Interviewer: How does a nanobody grip a mostly helical surface where greasy side chains lie among serines, threonines and charged loop residues? That is the problem posed by this anti-anti-sigma factor from Georgenia.

The target sequence is: MSEPIGSVTVRTSPTRSRLVLAGEVDMSLAEELSAAVDNVLALAMPVDVLVRDVTFLDSSGLSKLVRLATSSISRTRLIEPPEFVRFLLEVTRMDEVLDVVEKDPGFPDDDPSPDVVGLGSQRDAV

The starting nanobody is: QVQLVESGGGLVQPGRSLRLSCAASGYTSSFDWVAWYRQAPGKQRELVASILGDGYTHYADSVKGRFTISRDNGKNTVYLQMNSLKPEDTAVYYCNVDLLQYWGQGTQVTVSS

Modelled complex:
């Protein structure tokens, strides 16, 4: 069985940015995640983190999310955390620095690709 | 193999201080999460204090201003300075590293007159 690879994707709009995390968010993703956090912080906008597809989160990943939350200009929204992530937030009390959002409100402040109505249009983040 | 050894617990009177230590061996990464939890008899384990890799600290409301978490960068050791101890601080204190992954065996702190 192949192990899932963690990923981080940055989305931006005129009024906010979003990190999309998936898979195993651990030390193997640390450099990419740190760079993504730096990028969104430099934009000086409200930030979302979508975690719906995260399957594992270690202290490296959590630390970078907390750095994002404590350095951001507004409270970072953590969107659709799986149950194990919710448990981690509760036992670490990081729910005090992150706003948990149960349903993705979408990325409504921007439509950078208004003609992207079909399936499968993606840009890989590497 | 990662091992965490807590020390510094004991029986003390209210108003006194204790300093807990947690020595990590076999762990060479940067300590992105280090925390102290405690568990009183019949209660759920609760976070007391944490320190993240960038130096961000968090404290439970019940200990703010009385407890200080710190670490020694060169020794893989974390400390909990506990001042103005109260009977409600009585618990087994556990060191936790790497979120919920590594735990010590605990050290008993008893605050009683």

Designer: It has to cover the nonpolar parts without stranding polar groups away from water. All structures and outcomes here are computed, and none is measured. Numbering runs sequentially along each chain, with no antibody scheme. Each trial is compared with the baseline, the best design so far.

Interviewer: Take the binder mutations His58→Leu and Asp98→Ile. Is a colleague right that they weaken binding?

Designer: Yes, predicted binding is far weaker, with no reliable pose. His58 in CDR2 lies against the target's Arg93 and Met94, while Asp98 in CDR3 hydrogen-bonds to its Ser59. Isoleucine's side chain cannot make such bonds, a plausible cause, though this trial cannot separate the mutations.

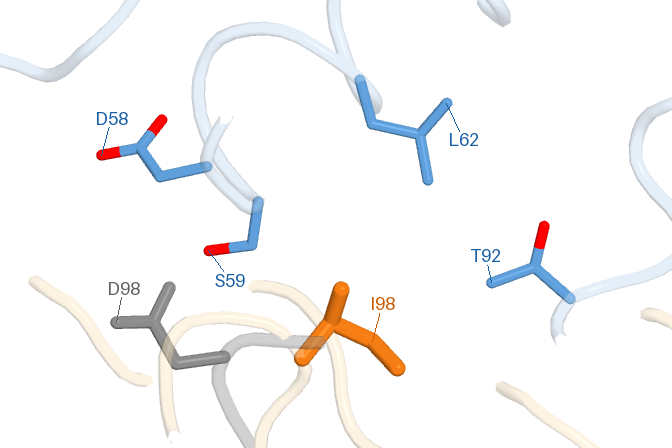
Asp98→Ile overlaid on the baseline pose near target Asp58, Ser59 and Leu62, with the old side chain gray, the new orange and target residues blue. Only one of the repeated predictions is pictured each time, with dashes for its possible hydrogen bonds; only those that persist from model to model count as bonds in the text.

Interviewer: Would you expect Tyr56→Arg with His58→Ile to loosen the hold?

Designer: Yes, the modelled hold loosens. In CDR2, Tyr56 covers the target's Val66 and Thr70. Arginine instead bonds to the target's Ala69 backbone and approaches its Arg75, a likely repulsion. Ile58 trades target Met94 for Val97, and the pose shifts, costing Asp98 a bond to Ser59.

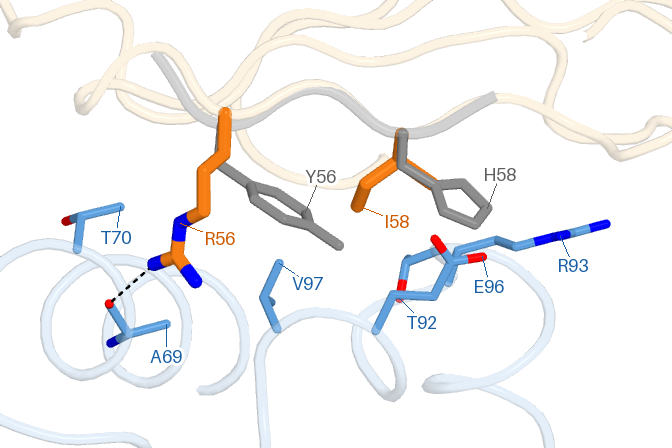
Tyr56→Arg and His58→Ile near target Ala69, Arg93 and Val97, with the old binder overlaid on the new pose.

Interviewer: Following Asp98→Glu, how does the binder compare?

Designer: It is predicted to bind better and becomes the baseline. Glu98 loses the bond to the target's Ser59 backbone but keeps another to that serine, and it no longer crowds target Asp58. The extra methylene may let the two negative charges separate.

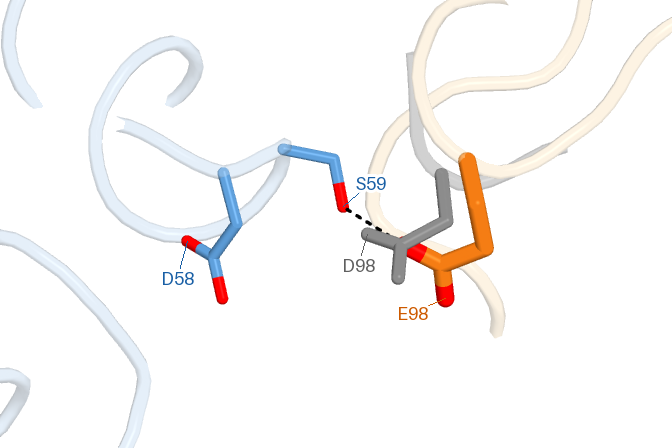
Asp98→Glu beside target Asp58 and Ser59.

Interviewer: Is it true that Gly53→Thr with Glu98→His binds more poorly?

Designer: Yes, far more poorly in the prediction, which finds no dependable pose. Gly53 in CDR2 just grazes the target's Ser63, so threonine may not fit, and histidine may miss glutamate's bond to Ser59. Either could be responsible.

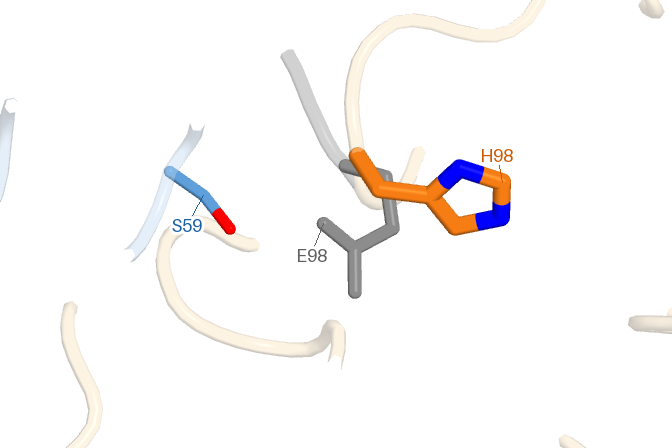
Glu98→His overlaid on the baseline pose beside target Ser59.

Interviewer: Would Leu52→Phe with Leu99→Asp loosen the grip?

Designer: Yes, the computed grip is much looser, and no pose is trustworthy. Leu52 in CDR2 rests on the target's Ser63 and Val66, and Leu99 in CDR3 on its Asp58, Ser59 and Leu62. The ring may be too bulky, or the new acid may repel Asp58.

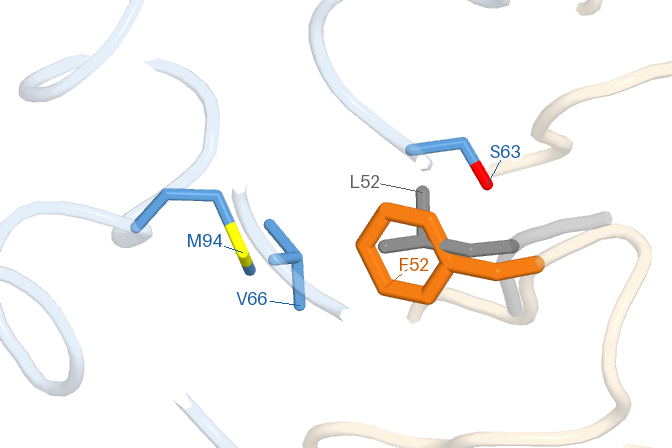
Leu52→Phe overlaid on the baseline pose near target Ser63, Val66 and Met94.

Interviewer: How does the binder fare after Glu98→Asn?

Designer: Predicted binding is worse. Asparagine still hydrogen-bonds to the target's Ser59, so the contacts don't explain the drop. Perhaps glutamate's reach and charge together make a better bond.

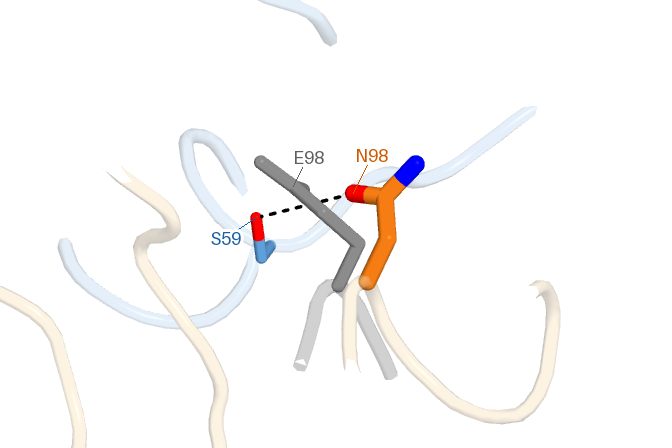
Glu98→Asn beside target Ser59.

Interviewer: Would my colleague be right to expect weaker binding from Asp32→Pro with Leu52→Tyr?

Designer: Yes, it is predicted to be far weaker, without a credible pose. Asp32 in CDR1 sits against the target's Ser59 and Ser60, and proline could distort that loop. Tyrosine again puts a ring where Leu52 meets target Val66, which suggests crowding, although neither ring is tested alone.

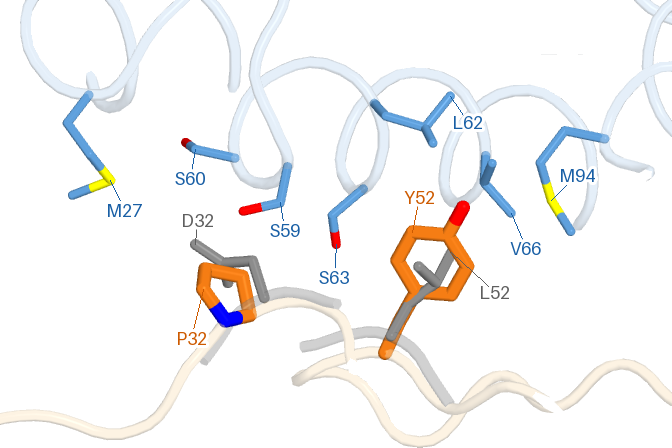
Leu52→Tyr and Asp32→Pro overlaid on the baseline pose near target Ser59, Ser60, Ser63 and Val66.

Interviewer: Do you expect Tyr56→Ile to loosen the hold?

Designer: Yes, it loosens in the model. Isoleucine leaves the target's Val66 and Thr70 for its Arg67, and a new bond from binder His58 to target Glu96 does not compensate. A broad ring seems to cover this patch better.

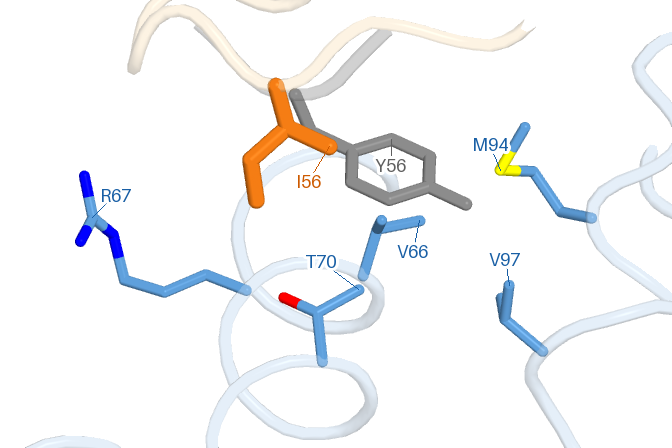
Tyr56→Ile near target Val66, Arg67 and Thr70.

Interviewer: Following Ser50→Tyr and Leu99→Ile, where does the binder stand?

Designer: Below the baseline in predicted binding. Ser50 in CDR2 only brushes the target's Met94, and tyrosine adds mere glancing contacts with Val66 and Thr92. Ile99 loses target Asp58, while binder His58 comes away from Arg93 and Met94. Either mutation could disturb the fit.

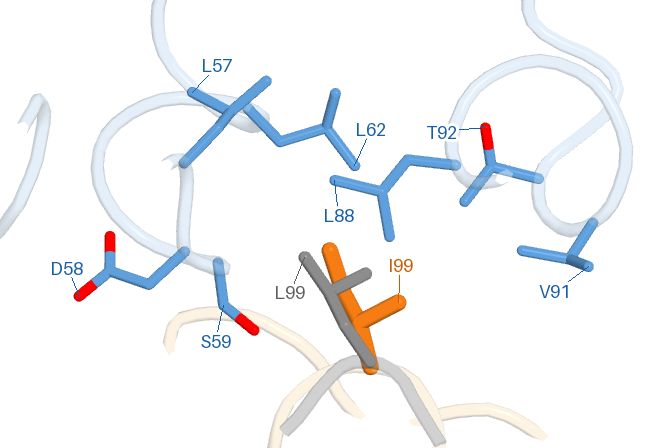
Leu99→Ile near target Asp58, Ser59 and Leu62.

Interviewer: Is it true that Tyr56→Phe binds more poorly?

Designer: No, predicted binding is comparable, and the baseline stays. Phenylalanine covers the same target residues, Val66 and Thr70, while binder His58 swaps contact with Arg93 for a bond to Glu96. The hydroxyl appears dispensable in this setting.

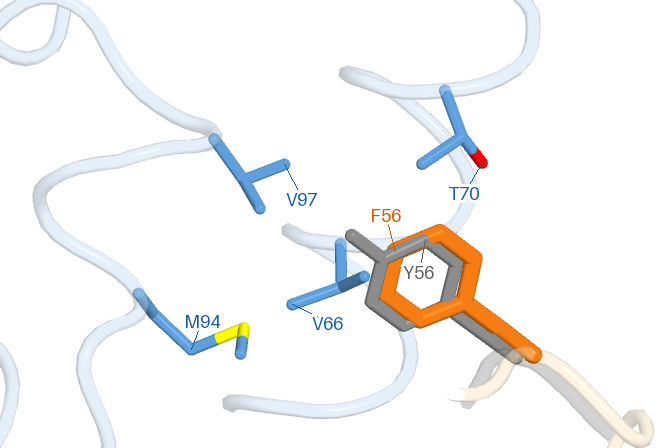
Tyr56→Phe beside target Val66 and Thr70.

Interviewer: Would Asp54→Gln with Leu99→Asn loosen the hold?

Designer: No, the modelled hold is about the same, so neither is kept. Position 54 in CDR2 loses its faint contact with the target's Ser63 and Arg67, and Asn99 gives up leucine's packing, only skimming target Leu88. The pose shifts: framework Tyr37 and Leu47 lose contacts along the target's Val91 to Arg93, while binder Asp32 gains bonds to Ser59 and Ser63, which may offset the losses.

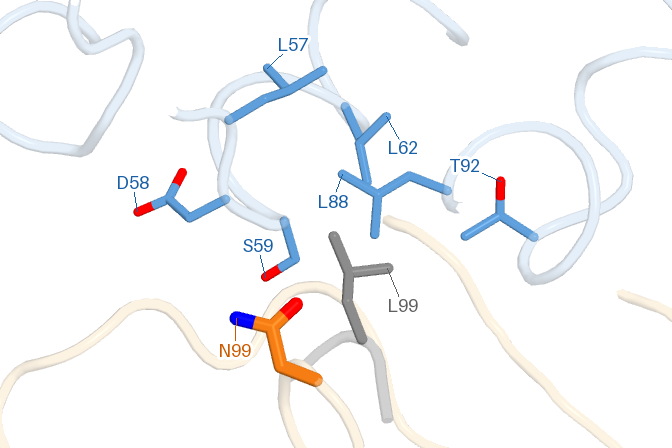
Leu99→Asn near target Asp58, Ser59, Leu62 and Leu88.

Interviewer: How does the binder compare after Trp33→Tyr and His58→Leu?

Designer: It is expected to bind better, and both mutations enter the baseline. Position 33 in CDR1 still meets the target's Thr92, and position 58 its Arg93 and Met94. Binder Leu52 now reaches Met94, Tyr56 reaches Val97, and the Gly53 backbone bonds to Ser63. A smaller ring and a greasier neighbor for methionine may let CDR2 settle closer, but neither earns separate credit.

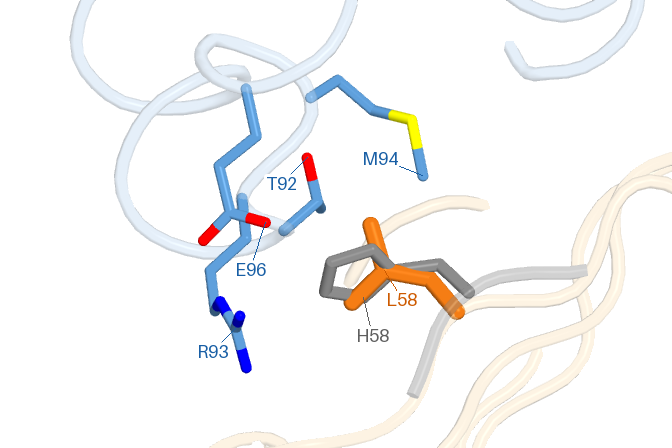
His58→Leu near target Thr92, Arg93 and Met94.

Interviewer: Is my colleague right that Leu99→Ile alone weakens binding?

Designer: Yes, predicted binding falls. Isoleucine keeps the target's Ser59 and gains Thr92 but loses Asp58 and Leu62, even as binder Leu100 picks up Phe87. Branching next to the backbone probably suits this spot less well.

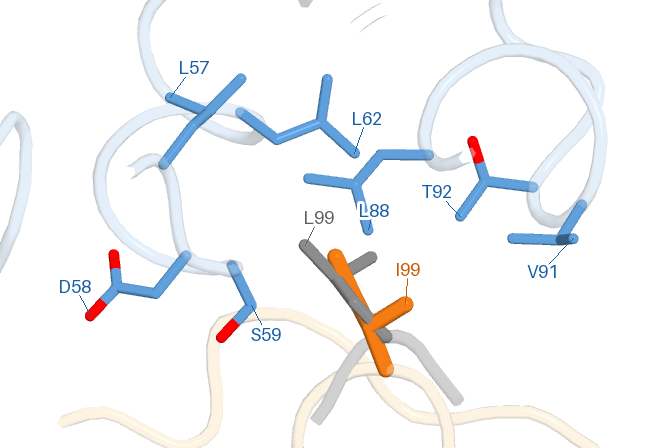
Leu99→Ile near target Asp58, Ser59, Leu62 and Thr92.

Interviewer: Would you expect Phe31→Leu with Gly55→Val to loosen the grip?

Designer: No, the computed grip tightens, and both are carried forward. Position 31 in CDR1 has no lasting target contact either way, and Val55 in CDR2 only grazes the target's Thr70. The effect looks indirect: binder Leu52 gains Leu62 and Thr92, and Tyr56 bonds to the target's Arg93 backbone, although some contacts go, including Gly53's bond to Ser63.

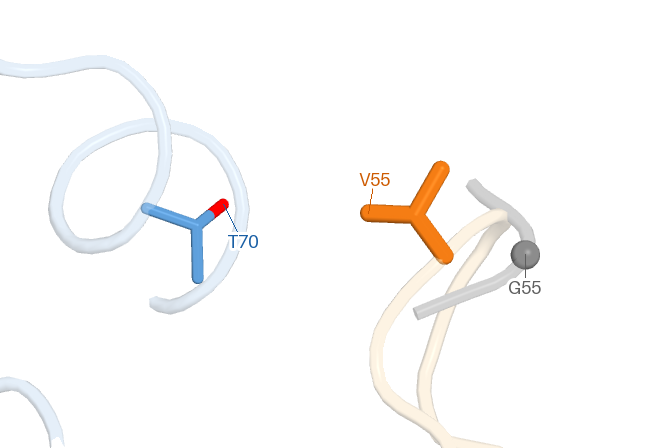
Gly55→Val beside target Thr70.

Interviewer: Following Tyr56→Phe on this baseline, how does binding compare?

Designer: It is predicted to be worse. The ring still covers the target's Val66, Met94 and Val97, but without a hydroxyl it loses the bond to the Arg93 backbone. Other contacts rearrange too, yet that bond likely explains why a previously neutral mutation now carries a cost.

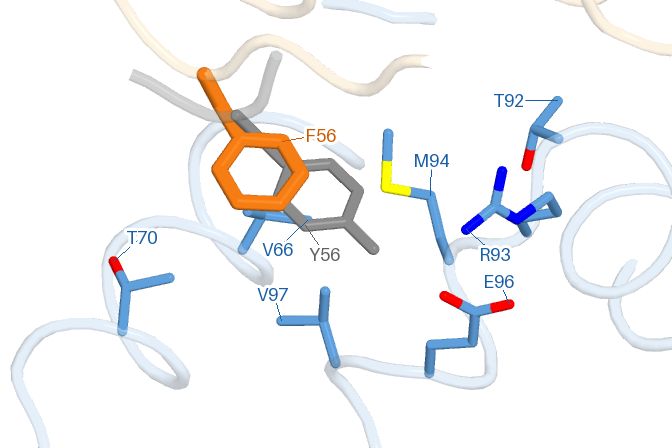
Tyr56→Phe near target Val66, Arg93, Met94 and Val97.

Interviewer: Is it true that Asp32→Tyr with Leu99→Phe binds more poorly?

Designer: No, predicted binding is similar, and the baseline stands. Both rings keep the old contacts, with Tyr32 adding the target's Met27 and Phe99 its Thr92. Binder Tyr56 gains a bond to the Thr92 backbone but stops packing against Arg93, and Leu52 leaves Met94, so gains and losses may cancel.

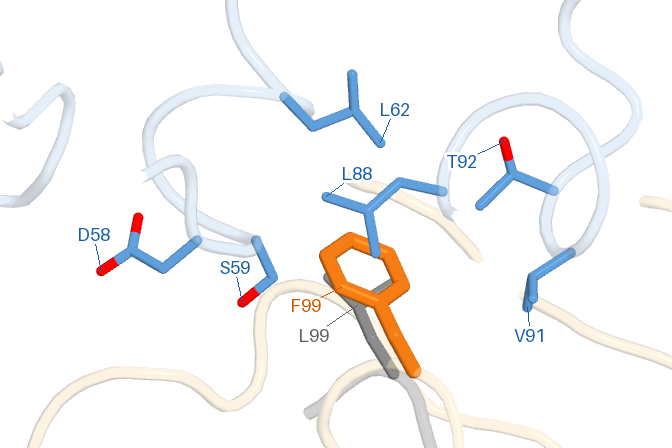
Leu99→Phe near target Asp58, Leu62, Leu88 and Thr92.

Interviewer: Which design is best overall?

Designer: The one carrying Phe31→Leu, Trp33→Tyr, Gly55→Val, His58→Leu and Asp98→Glu. It is predicted to bind far better than the start, with a confidently modelled interface.

Its sequence is: QVQLVESGGGLVQPGRSLRLSCAASGYTSSLDYVAWYRQAPGKQRELVASILGDVYTLYADSVKGRFTISRDNGKNTVYLQMNSLKPEDTAVYYCNVELLQYWGQGTQVTVSS

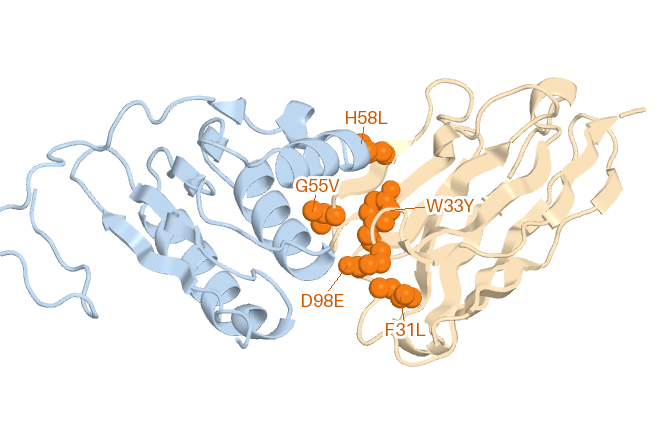
The final complex, with the target pale blue, the binder pale orange and side chains that differ from the start as orange spheres.

Interviewer: So what does this target want from a binder?

Designer: The predictions favor a snug, mostly nonpolar CDR2 over the target's Val66, Met94 and Val97. That means leucine at binder position 52 and tyrosine at 56, whose hydroxyl can reach the Arg93 backbone. Tyr33 against target Thr92 and Leu58 against Arg93 are favored as a pair, as are Leu31 and Val55.

At the target's Ser59, they favor a hydrogen bond from Glu98 over one from aspartate or asparagine, though its charge ends up near target Asp58 again. Binder Asp32 lies along the neighboring serines, Leu99 covers target Leu62 and Leu88, and Leu100 meets Val91. Position 99 has some latitude, since phenylalanine and asparagine each hold level alongside another mutation.

The predictions argue against isoleucine at 56 or 99, and against losing tyrosine's hydroxyl once it has a partner. More tentatively, because these come only in pairs, avoid rings at 52, proline at 32, threonine at 53, arginine at 56, isoleucine or histidine at 98, and an acid at 99.